# Side-chain substitutions in a minibinder against a cupin domain protein

The target was a cupin domain-containing protein from Pseudomonadota, and the sequence used may represent only one domain of it.

Target sequence: MTLDVLDTGRAENETEEMRAKREATIAASPPATFFKLRAQLLKQGRTTDLVSRTDNMRVHIKVYASGGENGLHNHTDEDHFHLVLEGSARFYGPRGEEIDCGKYEAIMLPAGSFYRFNATSEEPLVLLRVGCKAAPTSEHNRQNIYGDPLPTEAPGNGQVEVIPRPGEYWGAAQ

Starting 64-residue minibinder: MDSQYARFSEEQLIEEIEELQSRIASAQDKIDNGNPEDVEGYKSGKAYLSENLATAQAELAKKQ

Structure prediction before any mutation:
Amino acid sequence: MTLDVLDTGRAENETEEMRAKREATIAASPPATFFKLRAQLLKQGRTTDLVSRTDNMRVHIKVYASGGENGLHNHTDEDHFHLVLEGSARFYGPRGEEIDCGKYEAIMLPAGSFYRFNATSEEPLVLLRVGCKAAPTSEHNRQNIYGDPLPTEAPGNGQVEVIPRPGEYWGAAQ
Amino acid sequence: MDSQYARFSEEQLIEEIEELQSRIASAQDKIDNGNPEDVEGYKSGKAYLSENLATAQAELAKKQ
Repeated sequence: MTLDVLDTGRAENETEEMRAKREATIAASPPATFFKLRAQLLKQGRTTDLVSRTDNMRVHIKVYASGGENGLHNHTDEDHFHLVLEGSARFYGPRGEEIDCGKYEAIMLPAGSFYRFNATSEEPLVLLRVGCKAAPTSEHNRQNIYGDPLPTEAPGNGQVEVIPRPGEYWGAAQ
Repeated sequence: MDSQYARFSEEQLIEEIEELQSRIASAQDKIDNGNPEDVEGYKSGKAYLSENLATAQAELAKKQ
């Protein structure tokens, strides 16, 4: 005979003390959050949209069209996971690495890793980027290969004018 | 379905709203003064950002 104690997570012979503890534990717990992903597609440039976060994790949708590339850089305080959702990309490392990622392929970039990438598909590249805190937050958390600060908006960071594609979206309907 | 901003703190929502407002203002400037060929693109982008802004503002209102 199978005990049914774990189907709901409740003990079969729950006491009043256990019930009070369960109710308090659940009441203190944060709820799950459920949402849809959607992104504006681009004719030119790139966007990075924050779509979810906790204290330790940040989730972005990134859209890249043709134009401008970053030089090699790192993120000293976060691990970054990239998953290709649409299109394709080539990632480059500081030792001559070239890694092609197509739809549903991914790359893990531990904190401190140097990388850059560009879209390689005619359709816009769409990436899920997950960042996980790996060190205390720092003002100089983005560096070039000489270890010097490299703010995202610095000249030569490959930024180009963002030009949206009229009415073209990736992902869930609004 | 929850909004994407449901787990943002009040401070994080204020920051995101300011960012969205800045991007919307930039899009409006491009609509008014930019390349005519790209106006429909900027309108599309502005509409997308405006939907996100409204969602973030609704979440902020719940916390105030």

The site comprised a strand region around target Asp49 to Arg53 and loop segments around Thr33 to Lys43 and Glu161 to Tyr169. The binder met it with an N-terminal loop and two helices. All structures and outcomes here came from prediction, not from laboratory measurement. Each design was compared with the parent sequence, meaning the best one found up to that point.

## Glu59 to Asp

Changing binder Glu59 to Asp strengthened the modelled interaction. Neither side chain at this helix 2 position made steady contact with the target, and binder Glu51 lost its hydrogen bond to target Gln174, so the contacts did not explain the gain. Asp59 was carried forward.

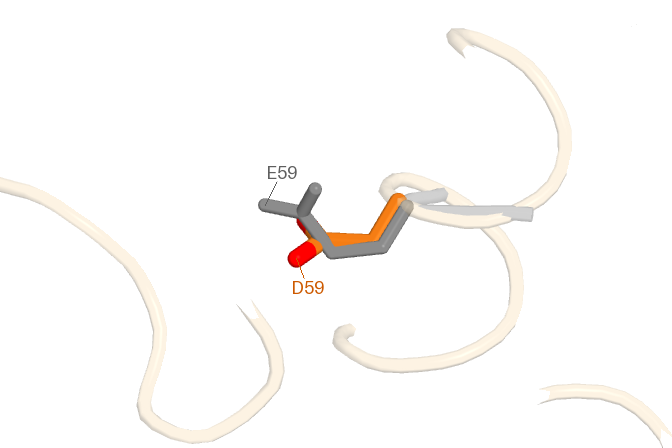
Glu59 to Asp, with the old side chain gray and the new one orange; target residues, blue in these close-ups, are too distant to appear. Here and below, any dashes link polar atoms that lie close in one sampled model; some don't hold up in repeat predictions, and the text doesn't count them.

## Lys30 to Arg and Asp38 to Gly

With Lys30 changed to Arg and Asp38 to Gly, the modelled interface deteriorated sharply. In helix 1, Arg30 kept the salt bridge to target Glu161 but not the lysine's packing against it. In helix 2, glycine gave up both the salt bridge to target Lys43 and contact with Ile163. Either loss could have contributed.

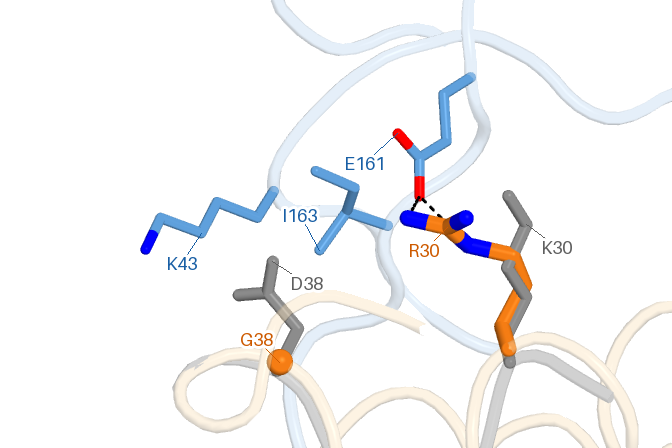
Lys30 to Arg and Asp38 to Gly, with target Lys43, Glu161 and Ile163.

## Arg23 to Asp and Ser44 to Gly

Replacing Arg23 with Asp and Ser44 with Gly left the design far behind in the prediction, without a reliable placement on the target. Arg23, in helix 1, had formed a salt bridge with target Asp49, which an aspartate would be expected to repel. Ser44, in helix 2, had touched target Pro166 and hydrogen-bonded to Gln40, Tyr169 and the Gly167 backbone. Glycine has no hydroxyl to offer there, so both changes were plausible causes.

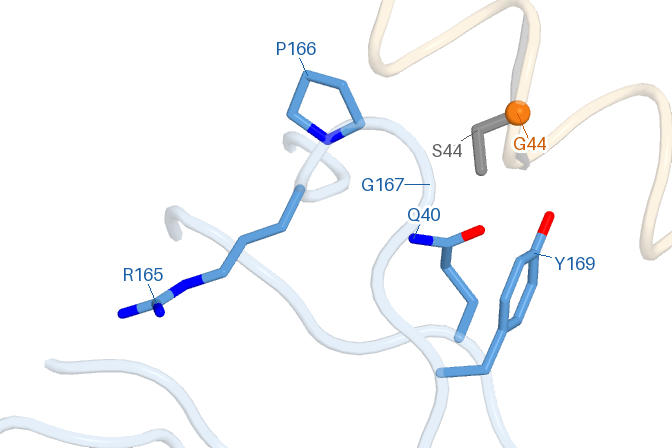
Ser44 to Gly, with target Gln40, Pro166, Gly167 and Tyr169.

## Tyr48 to Phe

The modelled interface improved when Tyr48, in helix 2, became Phe. Tyrosine had hydrogen-bonded to target Asp49 and the Arg38 backbone while resting against Ala39, Gln40 and Tyr169. Phenylalanine gave up those bonds but lay against Arg38 and the same three neighbors. The ring's fit apparently mattered more than the hydroxyl, whose bonds may not have repaid the cost of shedding water. Phe48 joined the parent sequence.

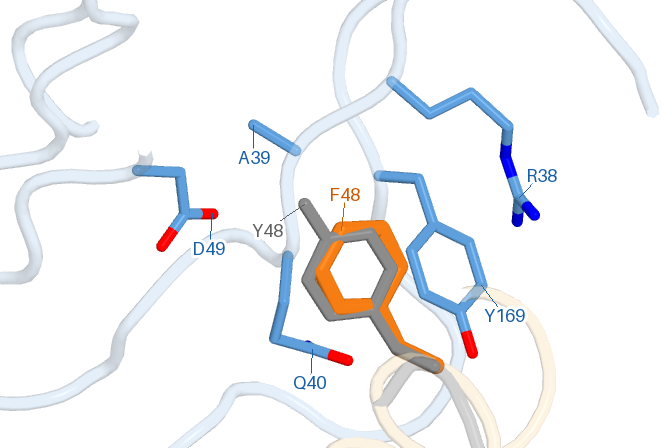
Tyr48 to Phe, with target Arg38, Ala39, Gln40, Asp49 and Tyr169.

## Gln12 to Tyr

Substituting Tyr for Gln12 in helix 1 left the modelled interaction about the same. Tyrosine kept the contact with target Arg53 and added a hydrogen bond to Asp55. Binder Glu15 gained a salt bridge to Arg53 and Gln4 a hydrogen bond to the target Leu50 backbone, while Ala6 lost touch with Thr33. These shifts brought no net advantage, and the parent sequence stood.

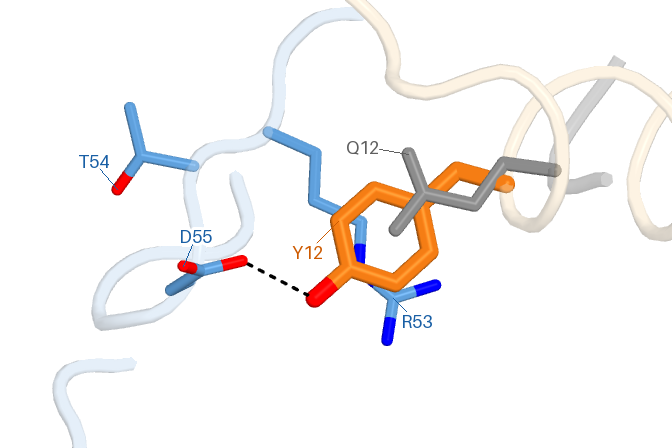
Gln12 to Tyr, with target Arg53, Thr54 and Asp55.

## Asp38 to Gln

Asp38 to Gln drew level with the parent sequence in the prediction and was not adopted. A hydrogen bond replaced the salt bridge to target Lys43, and contact with Ile163 persisted, although binder Tyr42 lost its packing against Ile163 and Pro164. A neutral polar group thus seemed an adequate partner for the lysine.

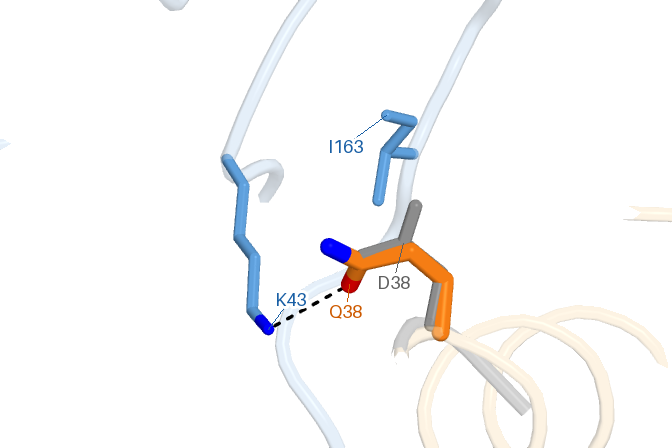
Asp38 to Gln, with target Lys43 and Ile163.

## Gln4 to Met and Ser44 to Gln

Changing Gln4 to Met and Ser44 to Gln made the modelled interaction much weaker, and the binder's position became uncertain. Gln4, in the N-terminal loop, had rested against target Phe35. Glutamine at 44 can form hydrogen bonds but may be too long for the serine's niche beside target Pro166. The two effects could not be separated.

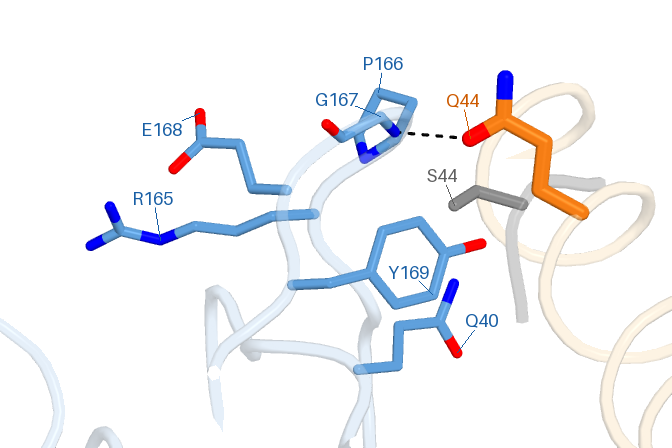
Ser44 to Gln, with target Gln40 and Arg165 through Tyr169.

## Asp2 to Ile

The design carrying Ile in place of Asp2 came out behind in the prediction. This loop residue had been hydrogen-bonded to the target Phe34 backbone, including through its own main chain. Isoleucine touched Pro31 and Thr33 but lost that pairing, and binder Met1 slipped off target Phe35 and Lys36. Although binder Glu51 regained its bond to Gln174, the aspartate appeared important for holding the N-terminus in register.

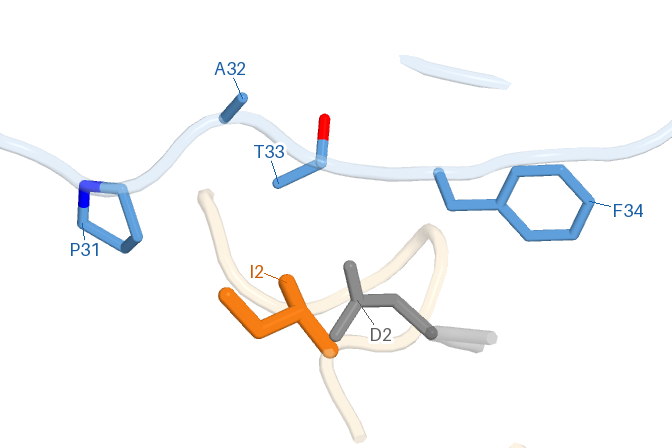
Asp2 to Ile, with target Pro31 through Phe34.

## Arg7 to Trp

Arg7 to Trp made little difference to the modelled interface. Arginine, in the N-terminal loop, had leaned on target Thr33. Tryptophan also hydrogen-bonded to it and spread over Pro30 and Pro31. Aromatic rings often suit proline, but the broader contact brought no predicted benefit, and Arg7 stayed.

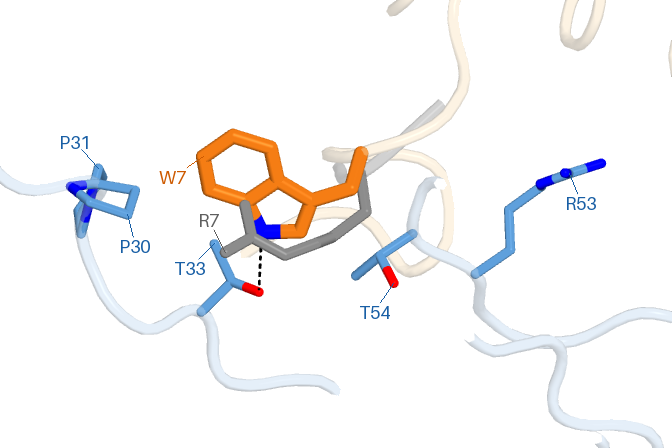
Arg7 to Trp, with target Pro30, Pro31, Thr33, Arg53 and Thr54.

## Ala6 to Gln and Ser44 to Val

Pairing Ala6 to Gln with Ser44 to Val caused a large deterioration of the modelled interface, leaving no dependable binding geometry. Ala6 had sat in the loop against target Thr33. Valine is branched and lacks the serine's hydroxyl, which suggested a poor match for target Gln40 and Tyr169, though the bulkier Gln6 may also have contributed.

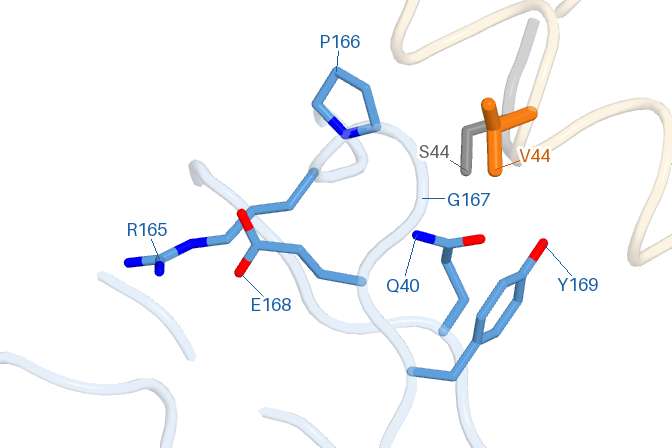
Ser44 to Val, with target Gln40 and Arg165 through Tyr169.

## Ala6 to Tyr and Lys30 to Phe

The prediction put the combination of Ala6 to Tyr and Lys30 to Phe far behind. Tyr6 touched target Pro31 instead of Thr33. Phe30 still lay against target Glu161 but could not form a salt bridge. Losing that charge pairing was a reasonable explanation, but the loop substitution could not be excluded.

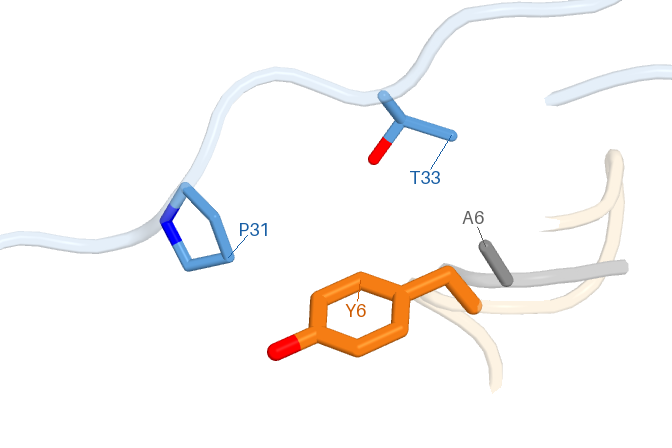
Ala6 to Tyr, with target Pro31 and Thr33.

## Met1 to Phe

With Phe replacing Met1, the modelled interaction was essentially unchanged. Both side chains lay against target Phe34, Phe35 and Lys36, suggesting that this patch accepts either a flexible or an aromatic hydrophobic group. Binder Glu51 recovered its hydrogen bond to target Gln174, to no evident advantage. Met1 was retained.

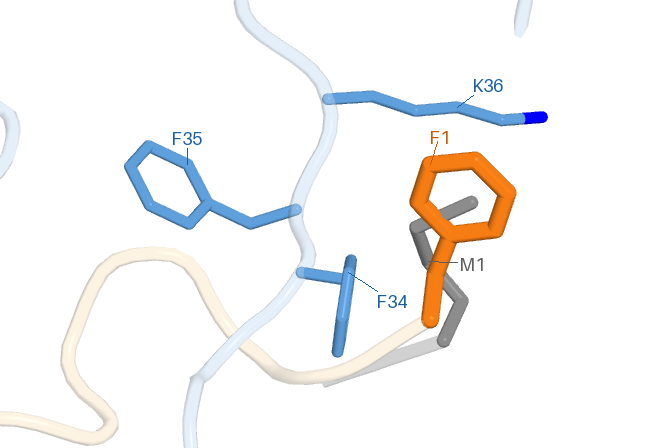
Met1 to Phe, with target Phe34, Phe35 and Lys36.

## Arg7 to Met and Lys30 to Leu

Arg7 to Met together with Lys30 to Leu greatly weakened the modelled interaction, and no trustworthy arrangement emerged. Each removed a positive charge, but only Lys30 had been in a salt bridge, with target Glu161. Since position 7 had tolerated uncharged tryptophan beside target Thr33, Leu30 was the likelier, though unproven, cause.

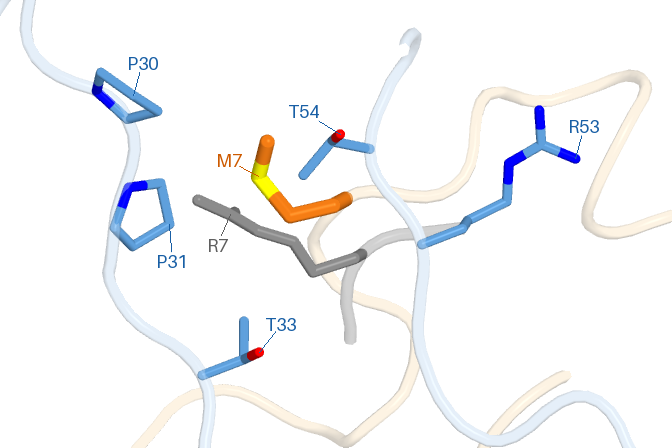
Arg7 to Met, with target Pro30, Pro31, Thr33, Arg53 and Thr54.

## Met1 to Gln and Asp38 to Ile

The modelled interface deteriorated markedly with Met1 changed to Gln and Asp38 to Ile. Gln1 kept the methionine's contacts with target Phe34 to Lys36. Ile38 still touched target Ile163 but offered Lys43 no polar partner, and binder Lys30 and Tyr42 lost packing against Glu161 and Ile163, respectively. The contact losses pointed toward position 38, without clearing Gln1.

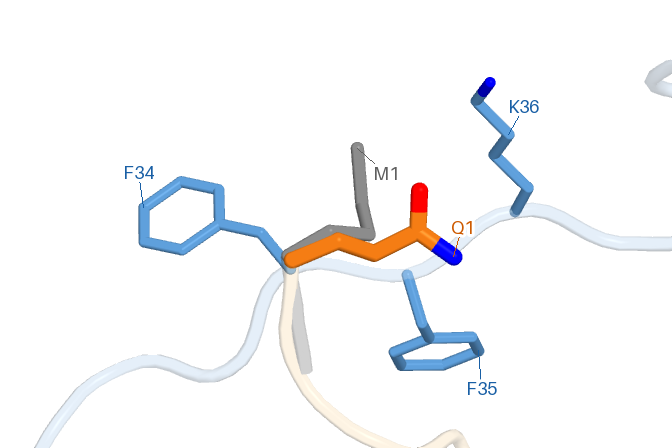
Met1 to Gln, with target Phe34, Phe35 and Lys36.

## Lys30 to Ala and Phe48 to Glu

Changing Lys30 to Ala and Phe48 to Glu produced a far weaker modelled interaction, with the binder's location unresolved. Alanine could not pair with target Glu161. Glutamate replaced the ring that had fitted among target Arg38, Ala39, Gln40 and Tyr169, and would bring a like charge near Asp49. Either change might have sufficed.

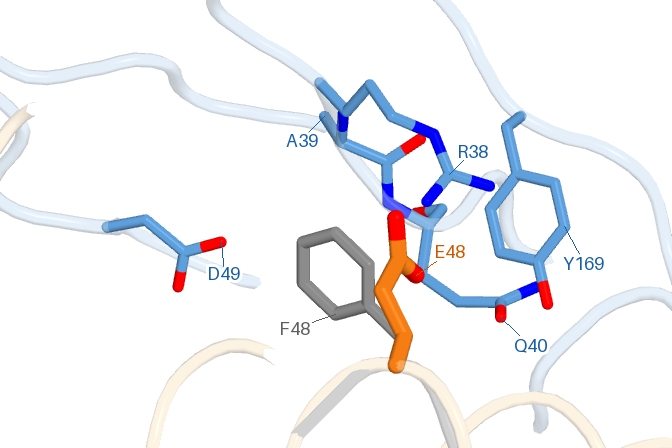
Phe48 to Glu, laid onto the earlier design's pose, with target Arg38, Ala39, Gln40, Asp49 and Tyr169.

## Lys30 to Glu and Glu40 to Pro

Lys30 to Glu with Glu40 to Pro came out far behind in the prediction and yielded no credible docking. Glu30 would be expected to repel target Glu161, the lysine's former partner. Proline replaced a side chain that had touched target Pro166 and could also have distorted helix 2.

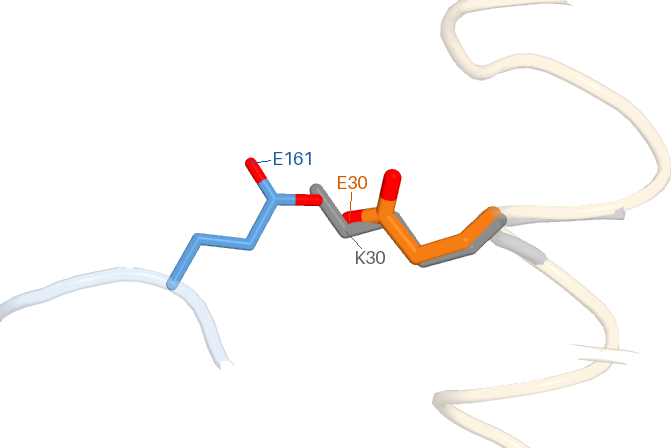
Lys30 to Glu, laid onto the earlier design's pose, with target Glu161.

## Arg7 to Glu

The modelled interaction held steady when Arg7 became Glu. A hydrogen bond to target Thr33 replaced the arginine's packing there. Tolerance of a full charge reversal suggested that charge mattered little at this position, and the parent sequence was kept.

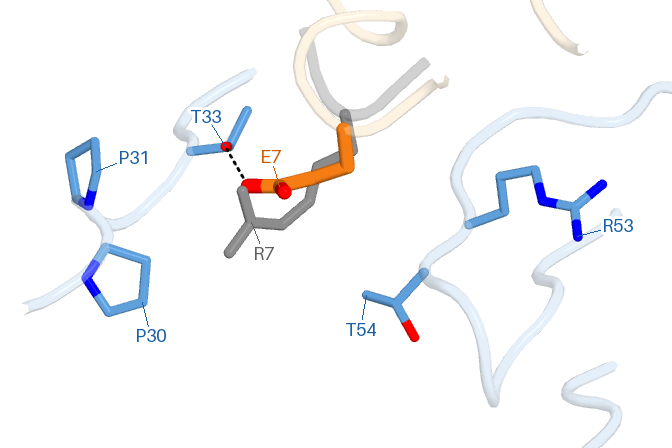
Arg7 to Glu, with target Pro30, Pro31, Thr33, Arg53 and Thr54.

## Gly41 to Met

Gly41 to Met, in helix 2, made the modelled interaction much weaker. Glycine had only grazed target Pro164 to Pro166, whereas methionine pressed against Lys43, Ile163, Pro164 and Pro166. Meanwhile binder Asp38 lost its hold on Lys43 and Ile163, and Glu40 lost Pro166. The added bulk probably prevented the close approach that these neighbors needed.

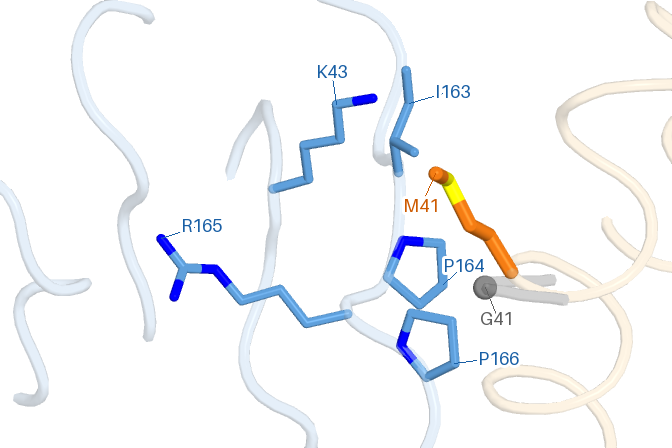
Gly41 to Met, with target Lys43 and Ile163 through Pro166.

## Arg7 to Asn and Gln12 to Tyr

Combining Arg7 to Asn with Gln12 to Tyr improved the modelled interface. Position 7 traded contact with target Thr33 for a hydrogen bond to the Arg53 backbone, while Tyr12 again lay against Arg53 and bonded to Asp55. The links from binder Gln4 to target Leu50 and from Glu15 to Arg53 reappeared, and Glu16 reached Leu50. Tyr12 alone had been neutral, so Asn7 appeared to supply the difference, although it may have depended on the tyrosine. Both were kept.

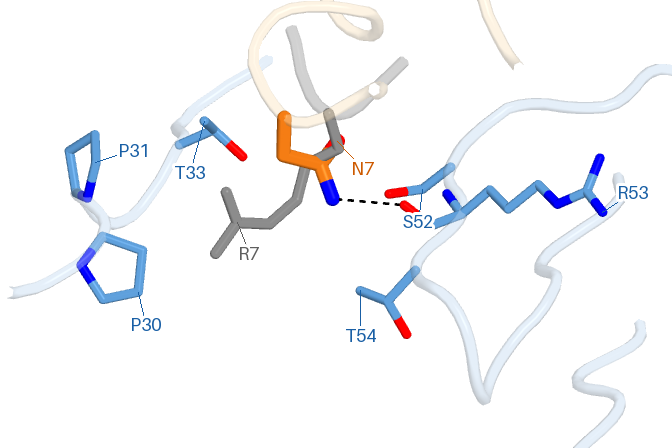
Arg7 to Asn, with target Pro30, Pro31, Thr33, Ser52, Arg53 and Thr54.

## The resulting binder

The best design carried Arg7 to Asn, Gln12 to Tyr, Tyr48 to Phe and Glu59 to Asp. It came out far ahead of the start in the prediction, with a confidently modelled interface.

Final sequence: MDSQYANFSEEYLIEEIEELQSRIASAQDKIDNGNPEDVEGYKSGKAFLSENLATAQADLAKKQ

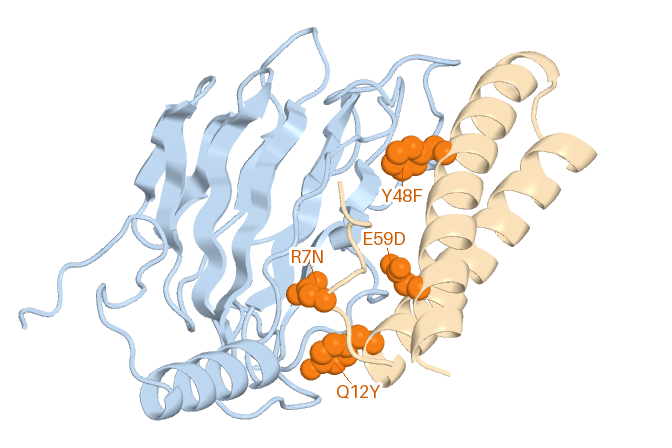
The whole final complex, with the target pale blue, the binder pale orange and side chains that differ from the start as orange spheres.

## What the predictions favored at this site

In helix 2, the predictions favored Phe48 against target Arg38 to Gln40 and Tyr169, glycine at 41 beside the proline-rich loop, and Asp or Gln at 38 facing Lys43. They were also consistent with keeping the small, hydrogen-bonding Ser44, and Lys30 opposite target Glu161. Every replacement of these two did much worse, even arginine at 30, but always alongside a second substitution. Binder Arg23 and Tyr42 supplied further polar links, to target Asp49 and Glu161.

Toward the N-terminus, the predictions favored Asp2 bonded to the target Phe34 backbone, Met or Phe at position 1, and Asn7 with Tyr12 around target Arg53 and Asp55. They argued against bulk at 41 and isoleucine at 2 and, less directly, against removing the polar partners of target Lys43 and Glu161. Additional contacts alone did not ensure a stronger modelled interaction, particularly when they displaced existing ones.